A binder for this site on a PqqD family protein from Actinomycetota faced a mixed chemical problem. Nonpolar side chains, mostly on helices, lay among many aspartates and glutamates, so covering the greasy surface also meant approaching charges that are costly to strip of water. The binder was a nanobody (VHH), numbered here sequentially along its chain, as is the target. All structures and binding effects described here were computed, and none was measured.

Target sequence: MSEREGPGPEPGLNTRVKRLAGIAWRIVDEEAVLVNVKQDEVIHLDPVGSFIWSKMDGQAPMQEIADAVVEEFEVDLETALEDALVFARRLLEQGAAEVVELE

Starting nanobody: QVQLVESGGGLVQAGGSLRLSCAASGSDKPFYEMGWYRQAPGKQRELVAAIRSVDIINYADSVKGRFTLSRDNAKNTVYLQMNSLKPEDTAVYYCNVRNRRSYWGQGTQVTVSS

Predicted starting complex, target first:
């Protein structure tokens, strides 16, 4: 796969998302704070967003992350899927994460 | 065991403001969703505003632009700022929080007089 264009892909259930290495982050009281120093931006995540963020290692597809949300927060699967994809799209648009391409 | 403490209801003139507060305790995990519903006499309980994880906020159409929902996760507290109140906003307002189960407050009366 060559170059990728555009503001960010629309993630799906089979999409794998990886946190960008240039984003410094830490979790305080179950809530992550992300710092993009190059863009002078701070992103605050709620507990579920922080949980999803912690799972975005480029290995698990979004489906598996949503399944983990169901177990950890006891929410129905359809809601977890919807929210995980909304969150992934936001992170991609904000330049905090990237899609991992298959070979 | 989950407990909800609601406050902030009362009687107010049309055009006035109220701020509702709901503090939740008794859960060792964050609530996935927190918000407010209301029920007027003879009507079904309806959503007013709810904030769900990853900061998805939903408002009933009838309150958009007038009501603002916010939360403080450190205090497990959700707030509803109600501005430009109308007589049709008169109802019992119930706090709702959700994880594995849905939990409801006892309700607080909001009465808006003309």
């Amino acid at each position: 796969m060559s170059e990728r264009e555009g503001p960010g892909p629309e993630p799906g259930l089979n999409t794998r998302v990886k946190r960008l290495a240039g984003i410094a982050w830490r979790i305080v009281d179950e809530e992550a704070v992300l710092v993009n120093v190059k863009q002078d931006e701070v992103i605050h995540l709620d507990p579920v967003g922080s949980f999803i963020w912690s799972k975005m290692d480029g290995q698990a597809p979004m489906q598996e992350i949503a399944d983990a949300v169901v177990e950890e927060f006891e929410v129905d699967l359809e809601t977890a899927l919807e929210d995980a994809l909304v969150f992934a799209r936001r992170l991609l648009e904000q330049g905090a994460a990237e899609v991992v391409e298959l070979e | 065991q989950v407990q909800l403490v609601e406050s902030g209801g009362g009687l107010v003139q049309a055009g006035g403001s109220l701020r509702l507060s709901c503090a939740a305790s008794g859960s060792d995990k964050p609530f996935y969703e927190m918000g407010w519903y209301r029920q007027a006499p003879g009507k079904q309980r309806e959503l007013v505003a709810a904030i769900r994880s990853v900061d998805i906020i939903n408002y009933a159409d009838s309150v958009k632009g007038r009501f603002t929902l916010s939360r403080d996760n450190a205090k497990n507290t959700v707030y509803l700022q109600m501005n430009s109140l109308k007589p049709e906003d008169t109802a019992v307002y119930y706090c709702n929080v959700r994880n594995r189960r849905s939990y409801w407050g006892q309700g607080t009366q909001v009465t808006v007089s003309s």

In the starting model, the binder's CDR1 lay against target V48, F73 and their neighbours, CDR2 reached from target D46 to D83 and R90, and CDR3 met target E74. Each design made one substitution in the current lead, initially the starting nanobody, and was compared with that lead.

N99→L, in CDR3, was predicted to be deleterious, and the starting nanobody remained the lead. Both asparagine and leucine only grazed target F73 and E74, so the added nonpolar bulk found no real packing. The contacts did not explain the loss.

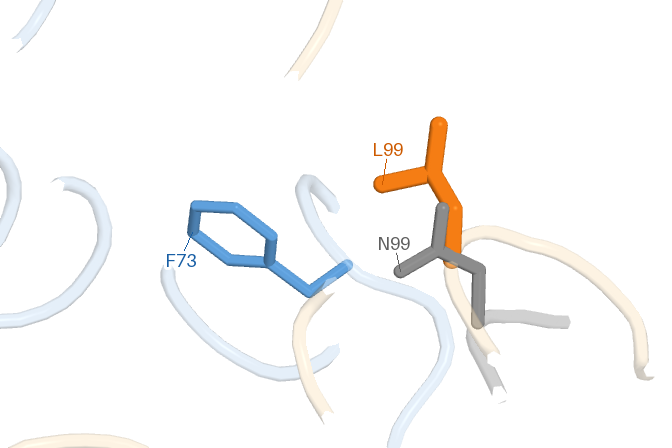
Binder substitution N99→L near target F73, with the old side chain in gray, the new one in orange and target residues in blue. Dashes in these pictures mark polar contacts in a single prediction; the discussion ignores those that don't recur across predictions.

With R52→K in CDR2, predicted affinity was lower. The arginine had formed salt bridges with target E82 and D83 and packed against D83, whereas the lysine design could not be placed reliably on the target. Lysine keeps the charge, so arginine's longer reach and broad guanidinium group, able to engage two carboxylates, probably mattered.

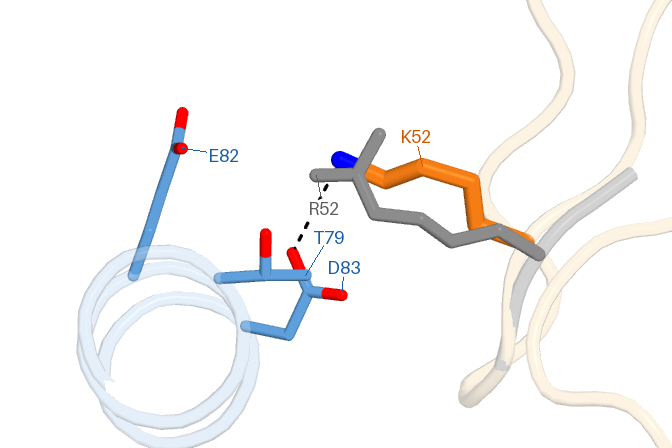
Binder substitution R52→K, with target T79, E82 and D83.

P30→I, in CDR1, was predicted to be beneficial and became the current lead. The proline had made no consistent contact, while isoleucine packed against target P47 and F73, although binder Y32 lost its own packing with F73. Covering these nonpolar residues was a plausible source of the gain in this setting.

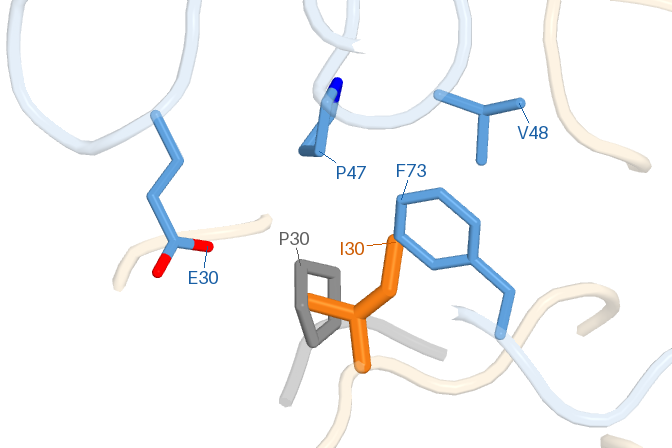
Binder substitution P30→I, with target E30, P47, V48 and F73.

Predicted affinity was much higher with S53→G in CDR2, and the substitution was carried forward alongside I30. Serine had packed against target V48, while glycine only brushed target D46, V48 and D83. Nearby, binder D55 gained packing against target D46. Removing the side chain may have let the loop settle more closely, or allowed a backbone shape that comes easily only to glycine.

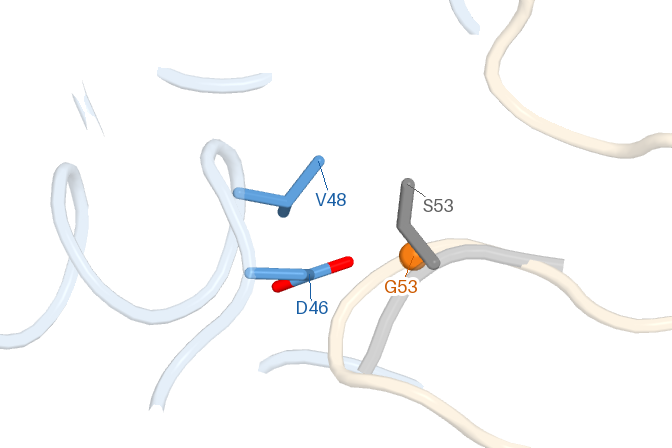
Binder substitution S53→G, with target D46 and V48.

R52→L was predicted to be very harmful. Leucine could not replace the arginine's salt bridges to target E82 and D83, and the model found no dependable binding arrangement. Together with the lysine result, this suggested that the acidic pair called for arginine's combination of charge and shape.

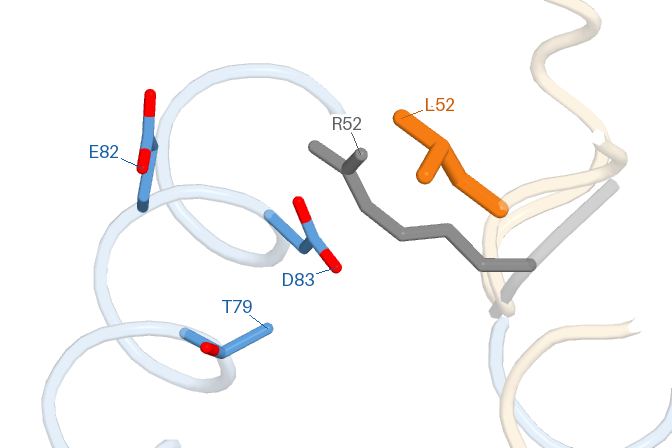
Binder substitution R52→L, with target T79, E82 and D83.

The substitution I30→Y was predicted to be neutral, so isoleucine stayed. Tyrosine kept the packing against target P47 and F73, extended it to V48 and formed a hydrogen bond with D46, while binder K29 lost its packing against target E74. The extra contacts brought no net benefit, perhaps because that loss offset them or because this position had little more to give.

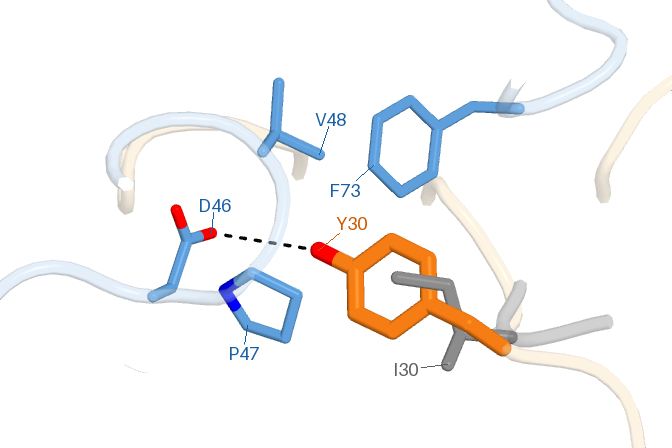
Binder substitution I30→Y, with target D46, P47, V48 and F73.

R101→N, in CDR3, was predicted to be harmless but no improvement, and was not kept. Neither residue made lasting contact with the target. Even beside so acidic a surface, a positive charge without a partner appeared to contribute little.

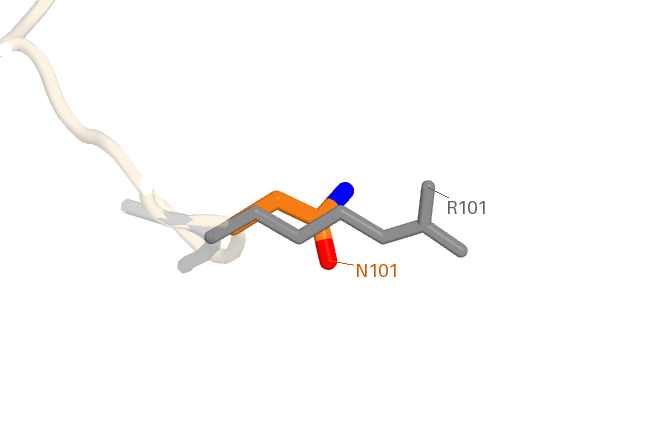
Binder substitution R101→N, with no target residue close enough to be drawn.

For N99→G, predicted affinity was far lower. In the current lead the asparagine packed against target E74, which glycine scarcely reached, and neighbouring binder R100 lost its backbone-to-backbone hydrogen bond with E74. Since leucine had also fared poorly, asparagine may have helped hold CDR3 in a suitable shape, something neither a flexible glycine nor a nonpolar side chain could do.

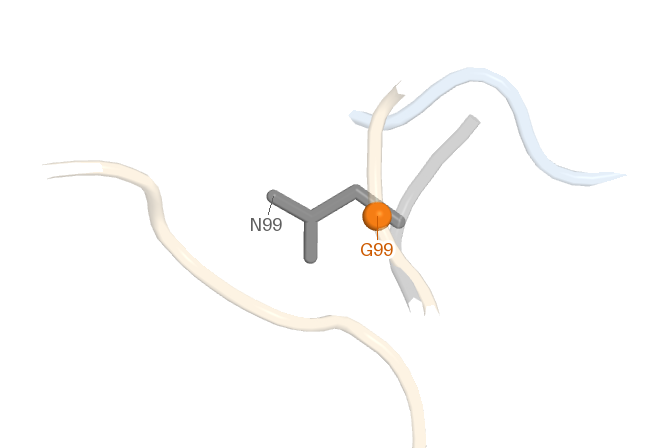
Binder substitution N99→G, with the old binder laid onto the new pose and no target residue close enough to be drawn.

Predicted affinity was essentially unchanged by I56→L in CDR2, and the lead kept isoleucine. Both isomers packed against target D83 and V86. This spot seemed to accept a medium-sized aliphatic side chain wherever its branch fell.

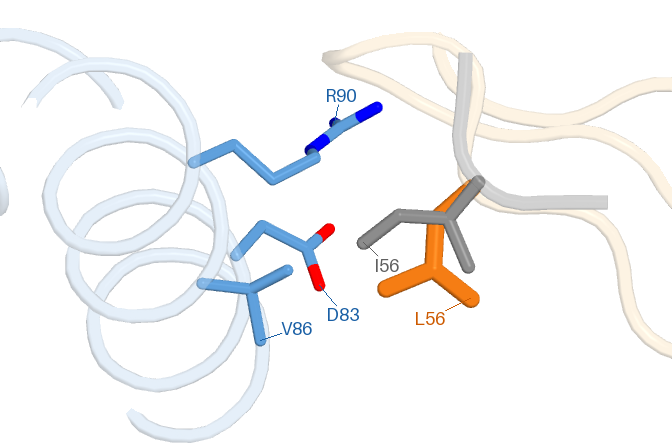
Binder substitution I56→L, with target D83, V86 and R90.

Y32→L, in CDR1, was predicted to be strongly deleterious. The tyrosine had packed against target V48, F73, V75, T79 and D83 and had hydrogen-bonded to D83. With leucine, the position of the nanobody became uncertain. A shorter side chain with neither ring nor hydroxyl presumably could not both fill this hollow and satisfy its aspartate.

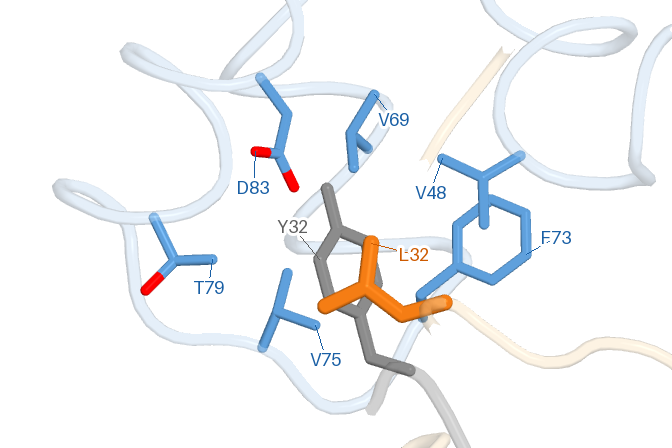
Binder substitution Y32→L, with target V48, V69, F73, V75, T79 and D83.

G53→H gave a much lower predicted affinity. Unlike glycine, histidine hydrogen-bonded to target D46 and packed against D46, P47 and V48, but binder D55 lost its packing against D46. Both serine and histidine had thus made more direct contact than glycine and fared much worse, suggesting that a side chain here interfered with the fit of CDR2 as a whole.

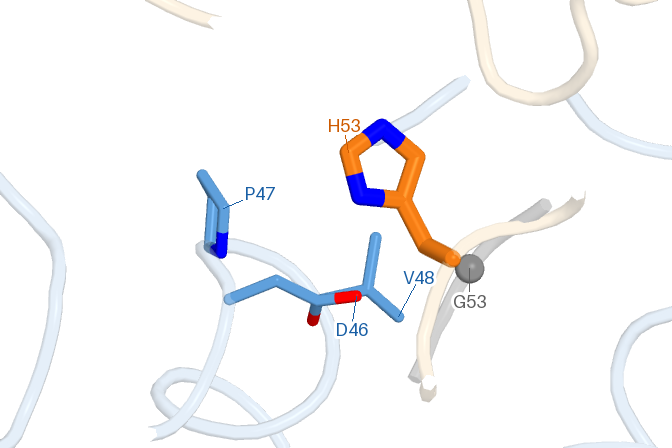
Binder substitution G53→H, with target D46, P47 and V48.

I30→F was predicted to be neutral and left the current lead in place. Phenylalanine added target V48 to the isoleucine's contacts with P47 and F73. As with tyrosine, a larger ring was accommodated without any evident reward.

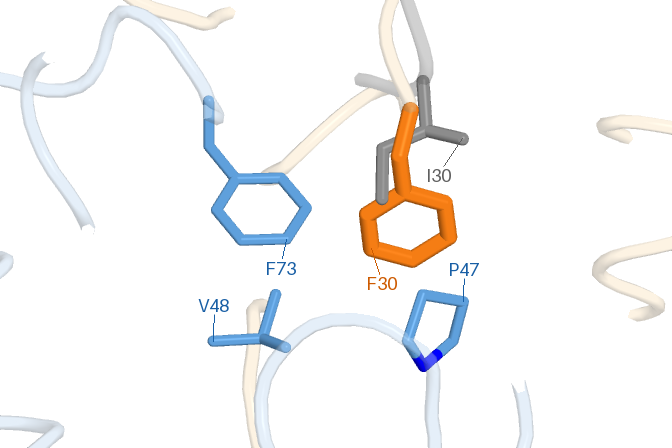
Binder substitution I30→F, with target P47, V48 and F73.

Y32→F was predicted to be highly harmful. Phenylalanine preserved the packing against target V48, F73, V75, T79 and D83, but the hydrogen bond to D83 was gone. Because the two residues differ only by a hydroxyl, this pointed to that group as crucial. A ring alone may have shielded the carboxylate from water while offering nothing in exchange.

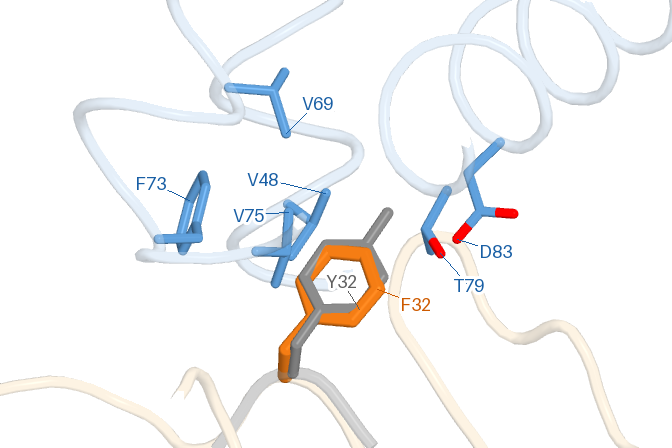
Binder substitution Y32→F, with target V48, V69, F73, V75, T79 and D83.

With R98→K in CDR3, predicted affinity stayed about level, and arginine was retained. It had only skimmed target D76, and lysine made no persistent contact. The same exchange had been costly at binder position 52, probably because the arginine there was engaged in salt bridges.

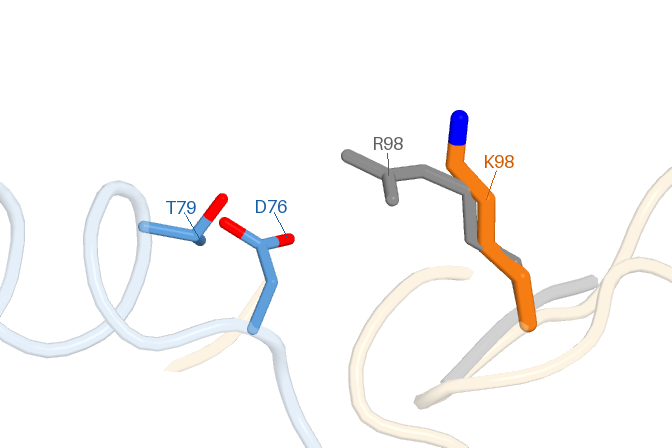
Binder substitution R98→K, with target D76 and T79.

I30→P, which restored the original residue, was predicted to be neutral, so the lead kept I30. Proline now packed against target P47 and F73 just as isoleucine did, although it had not done so in the starting model. The only other difference from the start was binder G53, which may have repositioned the nanobody enough for proline to reach. Isoleucine's earlier advantage therefore seemed to depend on the rest of the sequence.

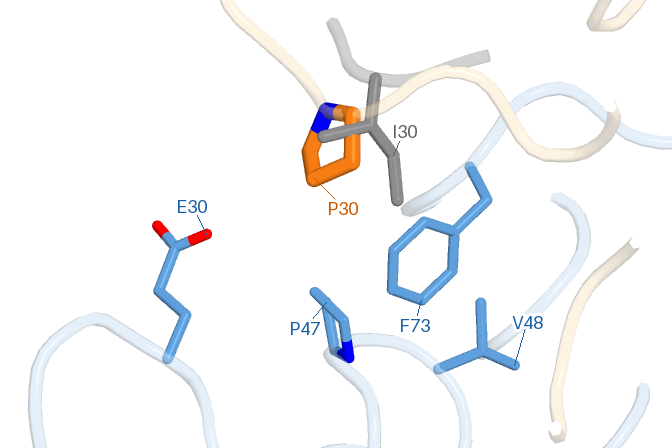
Binder substitution I30→P, with target E30, P47, V48 and F73.

Predicted affinity was sharply lower after K29→V in CDR1. Lysine had hydrogen-bonded to the backbone of target E72 and packed against E74, while valine held no regular contact. The interface also shifted: binder I30, Y32 and R52 gained packing against target E30, V69 and T79, respectively. Meanwhile, binder Y32 lost packing against target T79 and D83, and binder V54 lost its backbone hydrogen bond to target D46. The long, charged lysine had probably helped keep the whole nanobody in register.

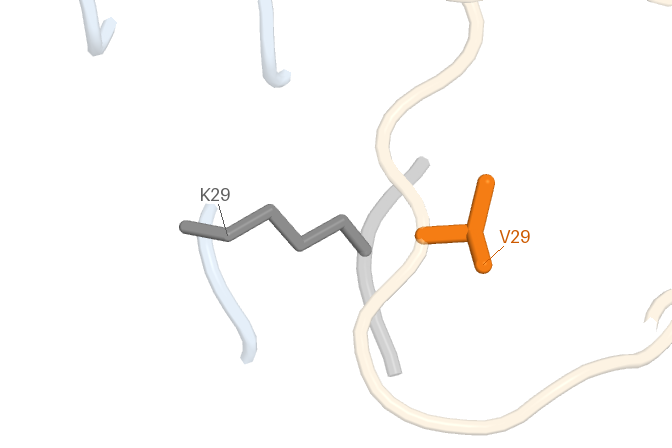
Binder substitution K29→V, with the old binder laid onto the new pose and no target residue close enough to be drawn.

The best design overall was P30→I/S53→G. Its predicted affinity was much higher than that of the starting nanobody, and its interface was modelled with confidence.

Final nanobody: QVQLVESGGGLVQAGGSLRLSCAASGSDKIFYEMGWYRQAPGKQRELVAAIRGVDIINYADSVKGRFTLSRDNAKNTVYLQMNSLKPEDTAVYYCNVRNRRSYWGQGTQVTVSS

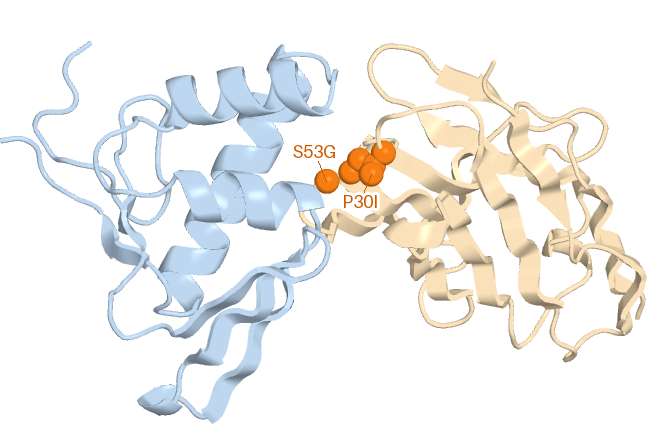
The whole final complex, with the target in pale blue, the binder in pale orange and side chains that differ from the start as orange spheres.

Taken together, the predictions favored a binder built around target D83, with tyrosine at binder position 32 supplying both a ring and a hydrogen bond, and arginine at 52 bridging target E82 and D83. They favored glycine at binder 53, lysine at 29 against the backbone of target E72, and asparagine at 99 beside target E74. Binder position 30 accepted isoleucine, proline or an aromatic ring over target P47 and F73 once G53 was present, and position 56 took either isoleucine or leucine. Binder 98 and 101 tolerated the substitutions tried.

The modelled interface also included backbone hydrogen bonds from binder V54 to target D46 and R90 and from binder R100 to target E74, plus framework contacts from binder R71 to target D46 and binder N73 to target E31, though none of these binder residues was varied. The predictions argued against removing the hydroxyl at binder 32, replacing R52 even with lysine, adding a side chain at 53, or trading K29 or N99 for small or greasy residues.